Target, a bacterial toxin: MEYFDWNEIKNSKLKREREIGFEQAVEAITSDNLIKVEKNPSKKYPNQHIYIININNYCYLVPFVKDDNKVFLKTIIPSRKATKKYIKNL

Starting binder, a nanobody (VHH): DVQLVESGGGLVQPGGSLRLSCAASGRTTDDLKMGWFRQAPGKEREFIGAIIVAVDTTYYALSEKGRFTISRDNSKNTLYLQMNSLRPEDTAVYYCAARRLGPEVKERGYHYWGQGTLVTVSS

Predicted structure:
Amino acid sequence: MEYFDWNEIKNSKLKREREIGFEQAVEAITSDNLIKVEKNPSKKYPNQHIYIININNYCYLVPFVKDDNKVFLKTIIPSRKATKKYIKNL
Amino acid sequence: DVQLVESGGGLVQPGGSLRLSCAASGRTTDDLKMGWFRQAPGKEREFIGAIIVAVDTTYYALSEKGRFTISRDNSKNTLYLQMNSLRPEDTAVYYCAARRLGPEVKERGYHYWGQGTLVTVSS
């Protein structure tokens, strides 16, 4: 998408190693599968936020930064803690 | 629990510009995703784009060609659609819509809709 961007080498690695890429993350962010958005608590990344998304009943954290009119996705992190909190703890 | 009211529609010449407004009222809006849709006569409703209010990030439909810009004025709780280089095929009723985020939200799609505002692009 024109308004979401990412590093293409990182995307290829994610698809190869985890079978999930940024295209699937964008699909979740732009659909009913966006659970929550949080500010990254790390002092190292004060301008970074995190999408929390649901893909196939599992939660992922997608750190991002906003630059001009574009959202740059940094990576996709599977989260057992978020899955337990938002999916399985129902 | 959110009421949406669109305004700013009207008649505009090809090549012109128009800014639509969507005033939101009701419960606080920080957990909303808000969007713009349009429906031309005889066609299905078409997604234009949306904003995730908490982080003020926008995204647009893949078919969007860069003529429309979504923005928001937090102090007025108002969503905007700036439309530039308008063409006759942009003639439609434009709708503002919203949905809540959260793990408890089970309903699909957008849940709160305005009544729409008509935009006519014609000589």
């Amino acid at each position: 998408m024109e308004y979401f961007d990412w590093n293409e080498i990182k995307n290829s690695k994610l698809k190869r190693e985890r079978e999930i890429g940024f295209e699937q993350a964008v699909e979740a962010i732009t659909s009913d599968n966006l659970i929550k958005v949080e500010k990254n608590p790390s002092k190292k990344y004060p301008n970074q936020h995190i999408y929390i998304i649901n893909i196939n009943n599992y939660c992922y954290l997608v750190p991002f930064v906003k630059d001009d009119n574009k959202v740059f996705l940094k990576t996709i992190i599977p989260s057992r803690k978020a899955t337990k909190k938002y999916i399985k703890n129902l | 629990d959110v009421q949406l009211v669109e305004s700013g529609g009207g008649l505009v010449q090809p090549g012109g510009s128009l800014r639509l407004s969507c005033a939101a009222s009701g419960r606080t809006t920080d957990d909303l995703k808000m969007g713009w849709f349009r429906q031309a006569p005889g066609k299905e409703r078409e997604f234009i784009g949306a904003i995730i209010v908490a982080v003020d990030t926008t995204y647009y439909a893949l078919s969007e060609k860069g003529r429309f810009t979504i923005s928001r004025d937090n102090s007025k709780n108002t969503l905007y659609l700036q439309m530039n280089s308008l063409r006759p095929e942009d003639t439609a009723v434009y709708y503002c819509a919203a949905r809540r985020l959260g793990p408890e939200v089970k309903e699909r799609g957008y849940h709160y809709w305005g009544q729409g505002t008509l935009v006519t692009v014609s000589s």

The site on the toxin combines strand residues such as Ile35, Val37, His49 and Phe64, a loop from Ser31 to Leu34, and helical residues including Thr30 and Tyr86. Numbering is sequential along each chain and follows no antibody scheme. All structures and binding effects are computed, not measured.

Each trial modifies the reference, the best design so far, which at first is the starting binder.

## Trial 1

Problem: What do Ala54Leu in CDR2 and Pro103Leu in CDR3 do together?

Solution: The pair is predicted to improve binding, and both replacements enter the reference. Leu54 reaches target Val37, whereas alanine has no steady contact. Leu103 only grazes target Ile35 and Tyr86, against which proline rests. The pose also shifts, bringing binder Val105 against target Ile35, so neither replacement can take sole credit.

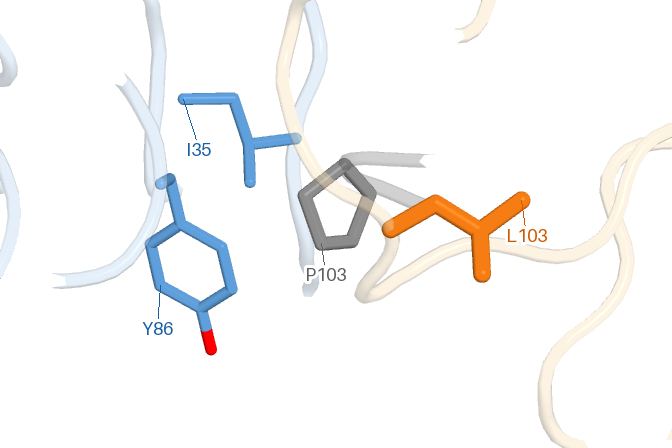
Pro103Leu beside target Ile35 and Tyr86, with the old side chain gray, the new one orange and target residues blue. Only one of the repeated predictions is pictured each time, with dashes for its possible hydrogen bonds; the discussion ignores those that don't recur across predictions.

## Trial 2

Problem: How does Tyr59Gln in CDR2 fare?

Solution: Predicted binding is much weaker, so tyrosine stays. Glutamine still touches target Thr30, but binder Lys33 loses its hydrogen bond to the backbone of target Ser31. The aromatic ring may help seat this part of the interface.

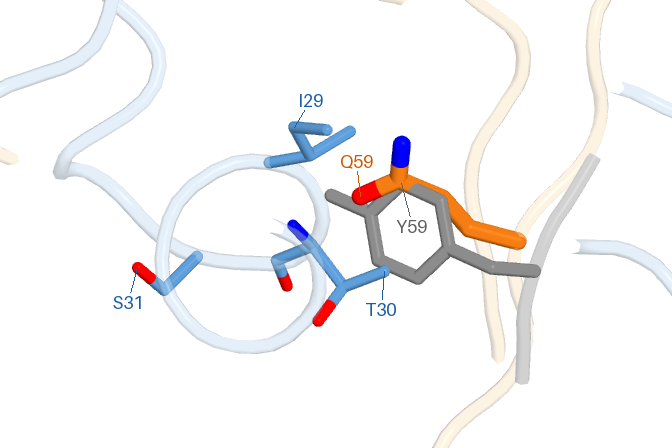
Tyr59Gln with target Ile29, Thr30 and Ser31.

## Trial 3

Problem: What follows from Leu103Val in CDR3?

Solution: Predicted binding is about the same, and the reference keeps leucine. Valine brushes target Tyr86 and no longer reaches Ile35, while binder Thr57 gains a hydrogen bond to target Tyr51. Such light contact suggests that neither side chain contributes much at 103.

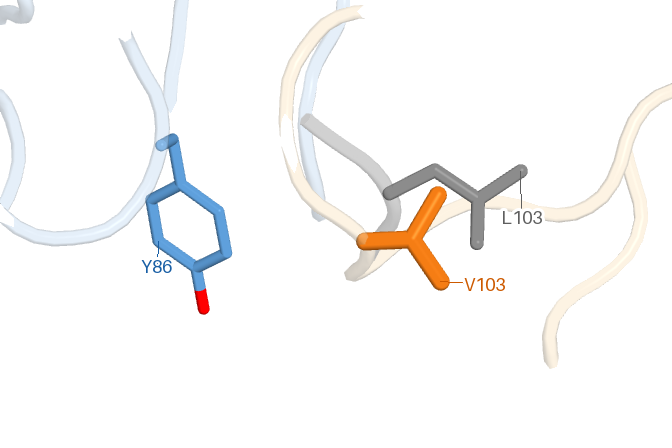
Leu103Val beside target Tyr86.

## Trial 4

Problem: What is the effect of Gly102Ala with Glu104Asn, both in CDR3?

Solution: The variant is a far poorer predicted binder and is set aside. Ala102 keeps the backbone hydrogen bond to target Ile35 and adds contact with Lys36. Position 104 trades target Lys88 for Leu90, and binder Val105 loses its backbone bond to target Tyr86. The loop may need glycine's flexibility or glutamate's charge, but this trial cannot separate them.

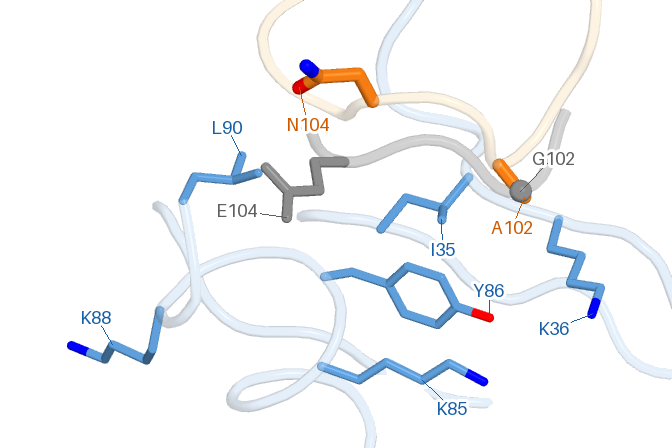
Gly102Ala and Glu104Asn with target Ile35, Lys36, Tyr86, Lys88 and Leu90.

## Trial 5

Problem: How do Lys33Arg in CDR1 and Leu54Ala in CDR2 fare together?

Solution: They are predicted to impair binding greatly, and neither is kept. In the reference, Lys33 bonds to the backbone of target Ser31 and Leu54 meets target Val37. The variant cannot be placed reliably, so its contacts are unknown. Arginine's bulk, the shorter side chain at 54, or both could be responsible.

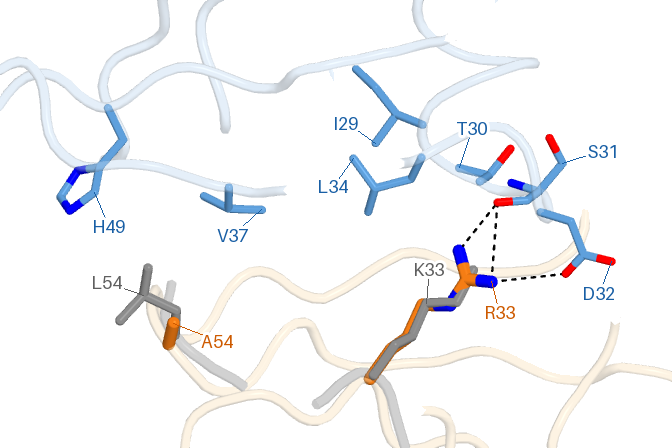
Lys33Arg and Leu54Ala with target Ile29, Ser31, Asp32 and Val37.

## Trial 6

Problem: What does Leu54Ile do in CDR2?

Solution: This variant is predicted to bind more weakly, so leucine remains. Both isomers touch target Val37, and the contacts do not explain the difference. Branching nearer the backbone may suit this position less well.

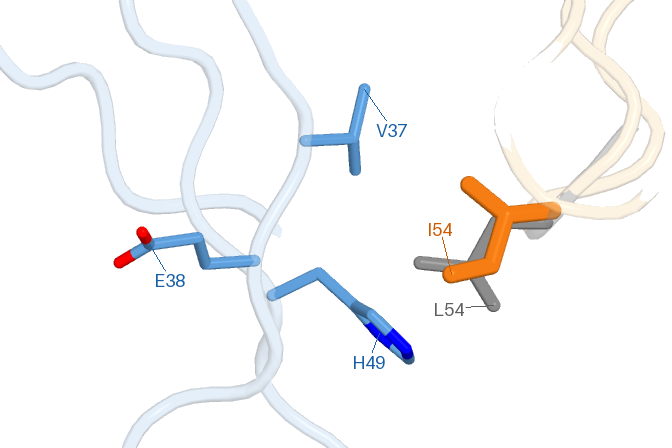
Leu54Ile with target Val37, Glu38 and His49.

## Trial 7

Problem: How does Val105Trp in CDR3 fare?

Solution: It is predicted to bind much more tightly and becomes the reference. Like valine, tryptophan lies against target Ile35, Asn54, Tyr86 and Ile87 and bonds to the Tyr86 backbone. Its broad ring probably covers this largely nonpolar patch more fully. Among other shifts, binder Lys33 gains a hydrogen bond to the backbone of target Ile29, and binder Arg99 settles against target Asp32.

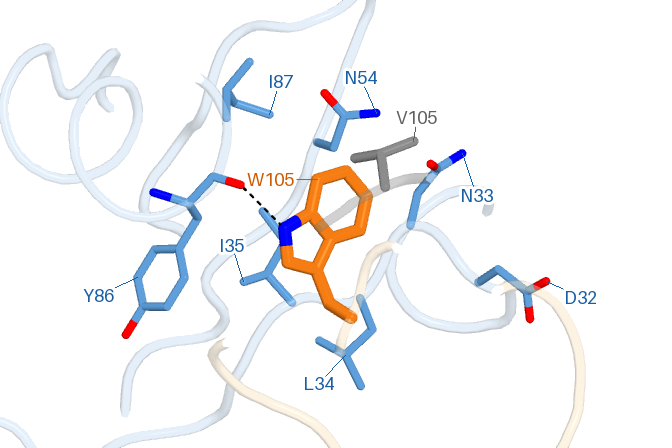
Val105Trp with target Ile35, Asn54, Tyr86 and Ile87, the old binder laid onto the new pose.

## Trial 8

Problem: What follows from Val55Trp in CDR2?

Solution: Predicted binding is far weaker, and valine stays. Val55 nestles among target Val37, His49 and Phe64, whereas the variant has no dependable pose. A space that suits valine is probably too small for tryptophan.

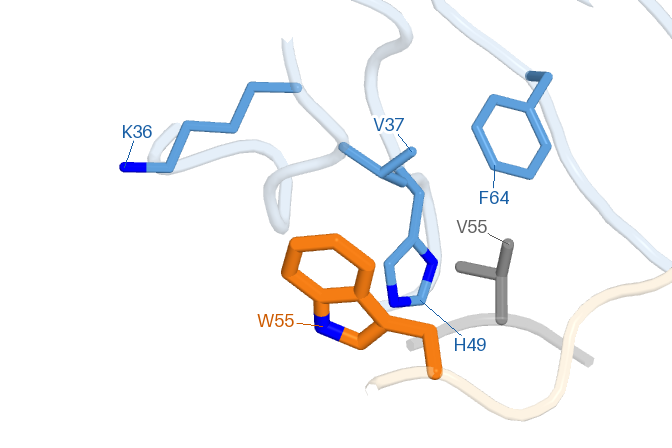
Val55Trp with target Val37, His49 and Phe64.

## Trial 9

Problem: What is the effect of Asp56Trp in CDR2?

Solution: The replacement is predicted to impair binding severely and is dropped. Aspartate only skims target Lys66, while Trp56 forms a backbone hydrogen bond to it. However, binder Leu103 and Trp105 lose contact with target Lys85 and Ile87, respectively. Removing a negative charge near lysine, or unsettling CDR3, may outweigh that bond.

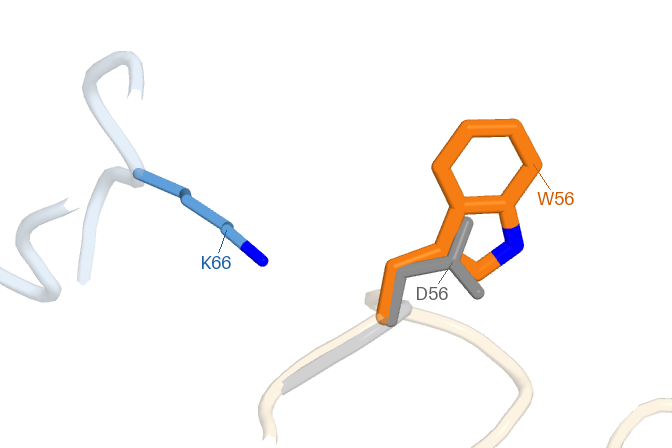
Asp56Trp beside target Lys66.

## Trial 10

Problem: What does Arg99His do in CDR3?

Solution: It gives a much poorer predicted binder, so arginine is retained. Arg99 lies against target Asp32 and forms a salt bridge with it. Histidine, shorter and mostly uncharged, holds no steady contact, which likely explains the decline. Binder Lys33 also loses its bond to target Ile29.

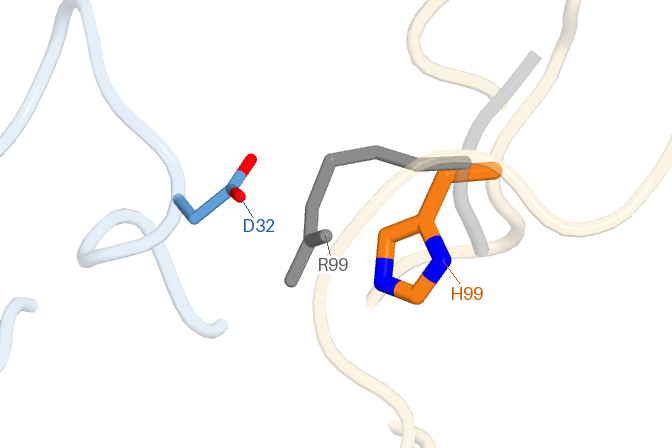
Arg99His beside target Asp32.

## Trial 11

Problem: How does Trp105Gly in CDR3 fare?

Solution: The variant is predicted to bind far more weakly and is discarded. With no side chain, glycine gives up tryptophan's contacts with target Ile35, Asn54, Tyr86 and Ile87. Neighboring binder Lys106 also lets go of target Ile87, suggesting that tryptophan anchors this stretch of loop.

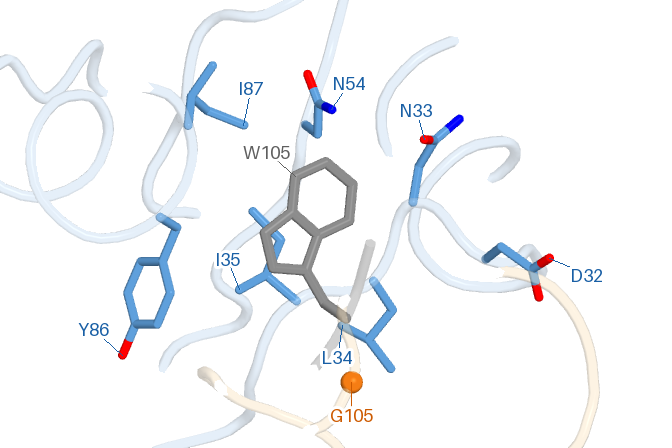
Trp105Gly with target Ile35, Asn54, Tyr86 and Ile87.

## Trial 12

Problem: What is the effect of Val55Tyr in CDR2?

Solution: Predicted binding is much weaker, leaving the reference unchanged. Valine's fit against target Val37, His49 and Phe64 gives way to an uncertain pose. As with tryptophan, there seems to be too little room for a large ring.

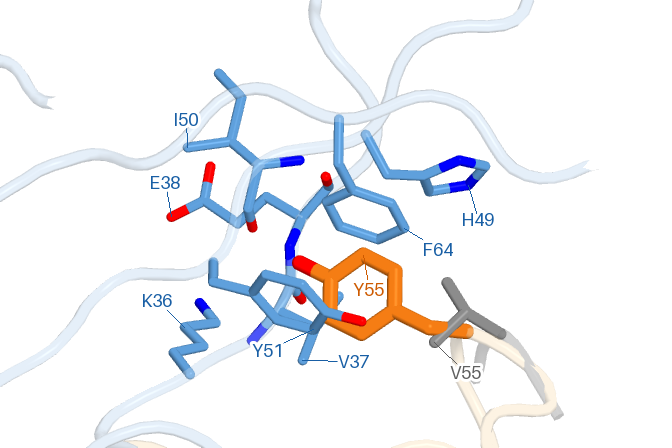
Val55Tyr with target Val37, His49 and Phe64, the variant laid onto the earlier design's pose.

## Trial 13

Problem: What follows from Trp105Gln in CDR3?

Solution: This is a far poorer predicted binder, and tryptophan stays. Glutamine touches target Ile35 and bonds to the backbones of Asp32 and Tyr86, but loses the packing against Asn54, Tyr86 and Ile87. Binder Arg99 also loses its salt bridge. Hydrogen bonding apparently cannot make up for broad nonpolar contact here.

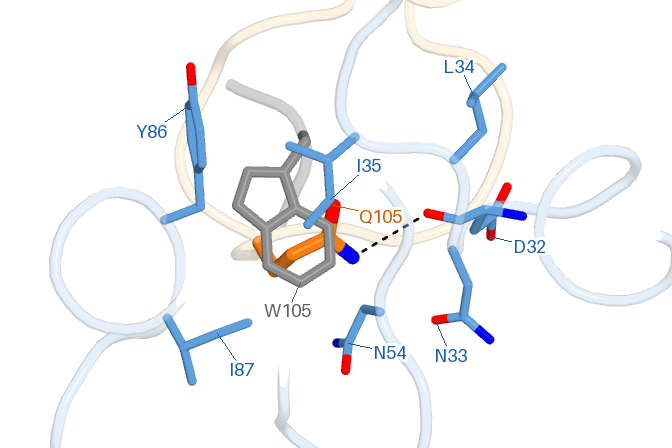
Trp105Gln with target Asp32, Ile35, Asn54, Tyr86 and Ile87, the old binder laid onto the new pose.

## Trial 14

Problem: How does Tyr59Gln fare now that the reference carries Trp105?

Solution: It is again predicted to impair binding greatly and is not kept. Contact with target Thr30 persists, but binder Lys33 loses its bonds to target Ile29 and Ser31, and binder Thr57 leaves target Phe4. In both backgrounds, tyrosine seems to support the contacts around it.

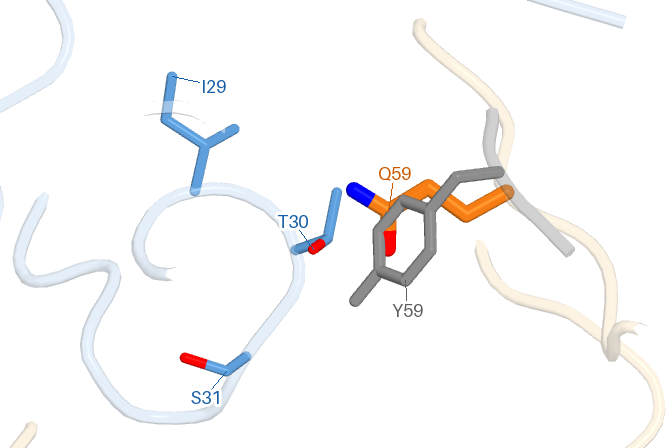
Tyr59Gln beside target Ile29, Thr30 and Ser31.

## Trial 15

Problem: What does Tyr59Asn do in CDR2?

Solution: Predicted binding is far weaker, so tyrosine remains. Tyr59 rests on target Thr30, while the variant yields no trustworthy pose. Like glutamine, this small polar amide seems a poor substitute for the ring.

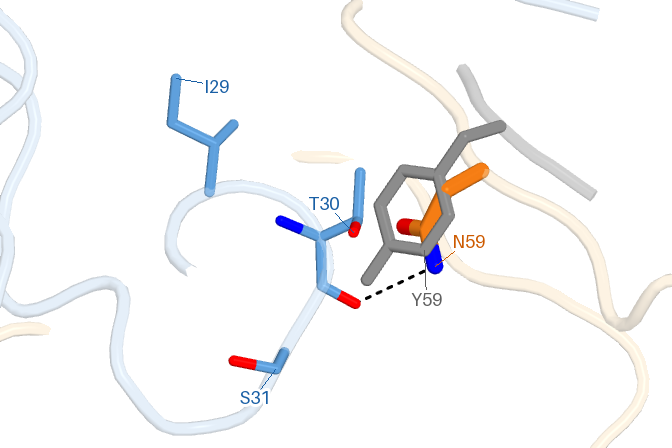
Tyr59Asn with target Ile29, Thr30 and Ser31.

## Trial 16

Problem: What is the effect of Thr57Val in CDR2?

Solution: The variant is predicted to bind more tightly and becomes the reference. Threonine touches target Phe4 and hydrogen-bonds to Tyr51, whereas valine sits against target Lys66 and Val71. Exchanging a hydroxyl for a methyl keeps the size and plausibly suits that valine and the lysine's hydrocarbon stem.

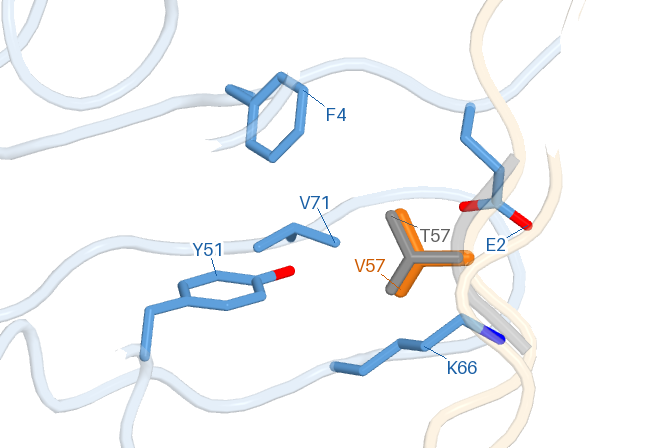
Thr57Val with target Phe4, Tyr51, Lys66 and Val71.

## Trial 17

Problem: How does Leu101Lys in CDR3 fare?

Solution: It is predicted to bind much more weakly, and leucine is kept. Leu101 lies against target Leu34 and Lys36, but the variant cannot be positioned with confidence. A positive charge is probably unwelcome beside a nonpolar side chain and another lysine.

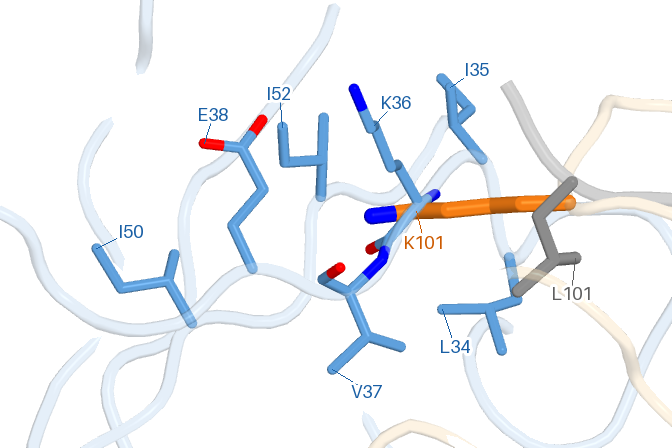
Leu101Lys with target Leu34, Ile35 and Lys36, the variant laid onto the earlier design's pose.

## The best design

The top-ranked sequence: DVQLVESGGGLVQPGGSLRLSCAASGRTTDDLKMGWFRQAPGKEREFIGAIIVLVDVTYYALSEKGRFTISRDNSKNTLYLQMNSLRPEDTAVYYCAARRLGLEWKERGYHYWGQGTLVTVSS

It carries Ala54Leu, Thr57Val, Pro103Leu and Val105Trp. It is a far better predicted binder than the starting design, and its interface is modelled with confidence.

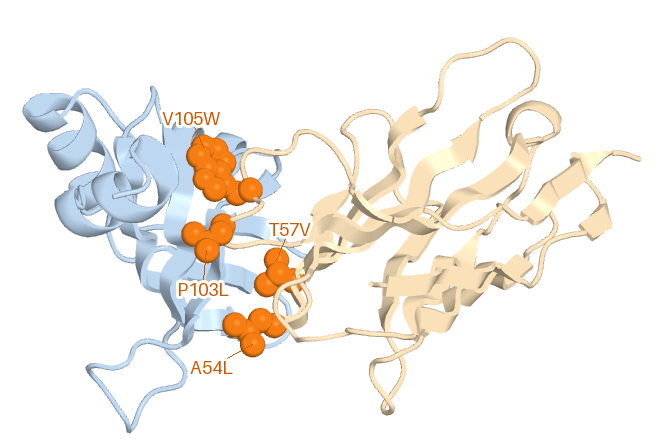
The final complex, with the target pale blue, the binder pale orange and side chains that differ from the start as orange spheres.

## What this target wants

The predictions favor nonpolar side chains sized to each patch. Binder position 105 does best with a large aromatic, tryptophan, against target Ile35, Asn54 and Tyr86, whereas position 55 prefers compact valine among target Val37, His49 and Phe64. Leucine is favored at binder positions 54 and 101, valine at 57 and tyrosine at 59, while 103 accepts leucine or valine.

They also favor keeping the polar anchors: binder Arg99 paired with target Asp32, and binder Lys33 and Gly102 bonded to the target backbone, although those two are only varied alongside other replacements.

On the same predicted evidence, avoid large rings at binder positions 55 and 56, amides at 59, histidine at 99, lysine at 101, and glycine or glutamine at 105.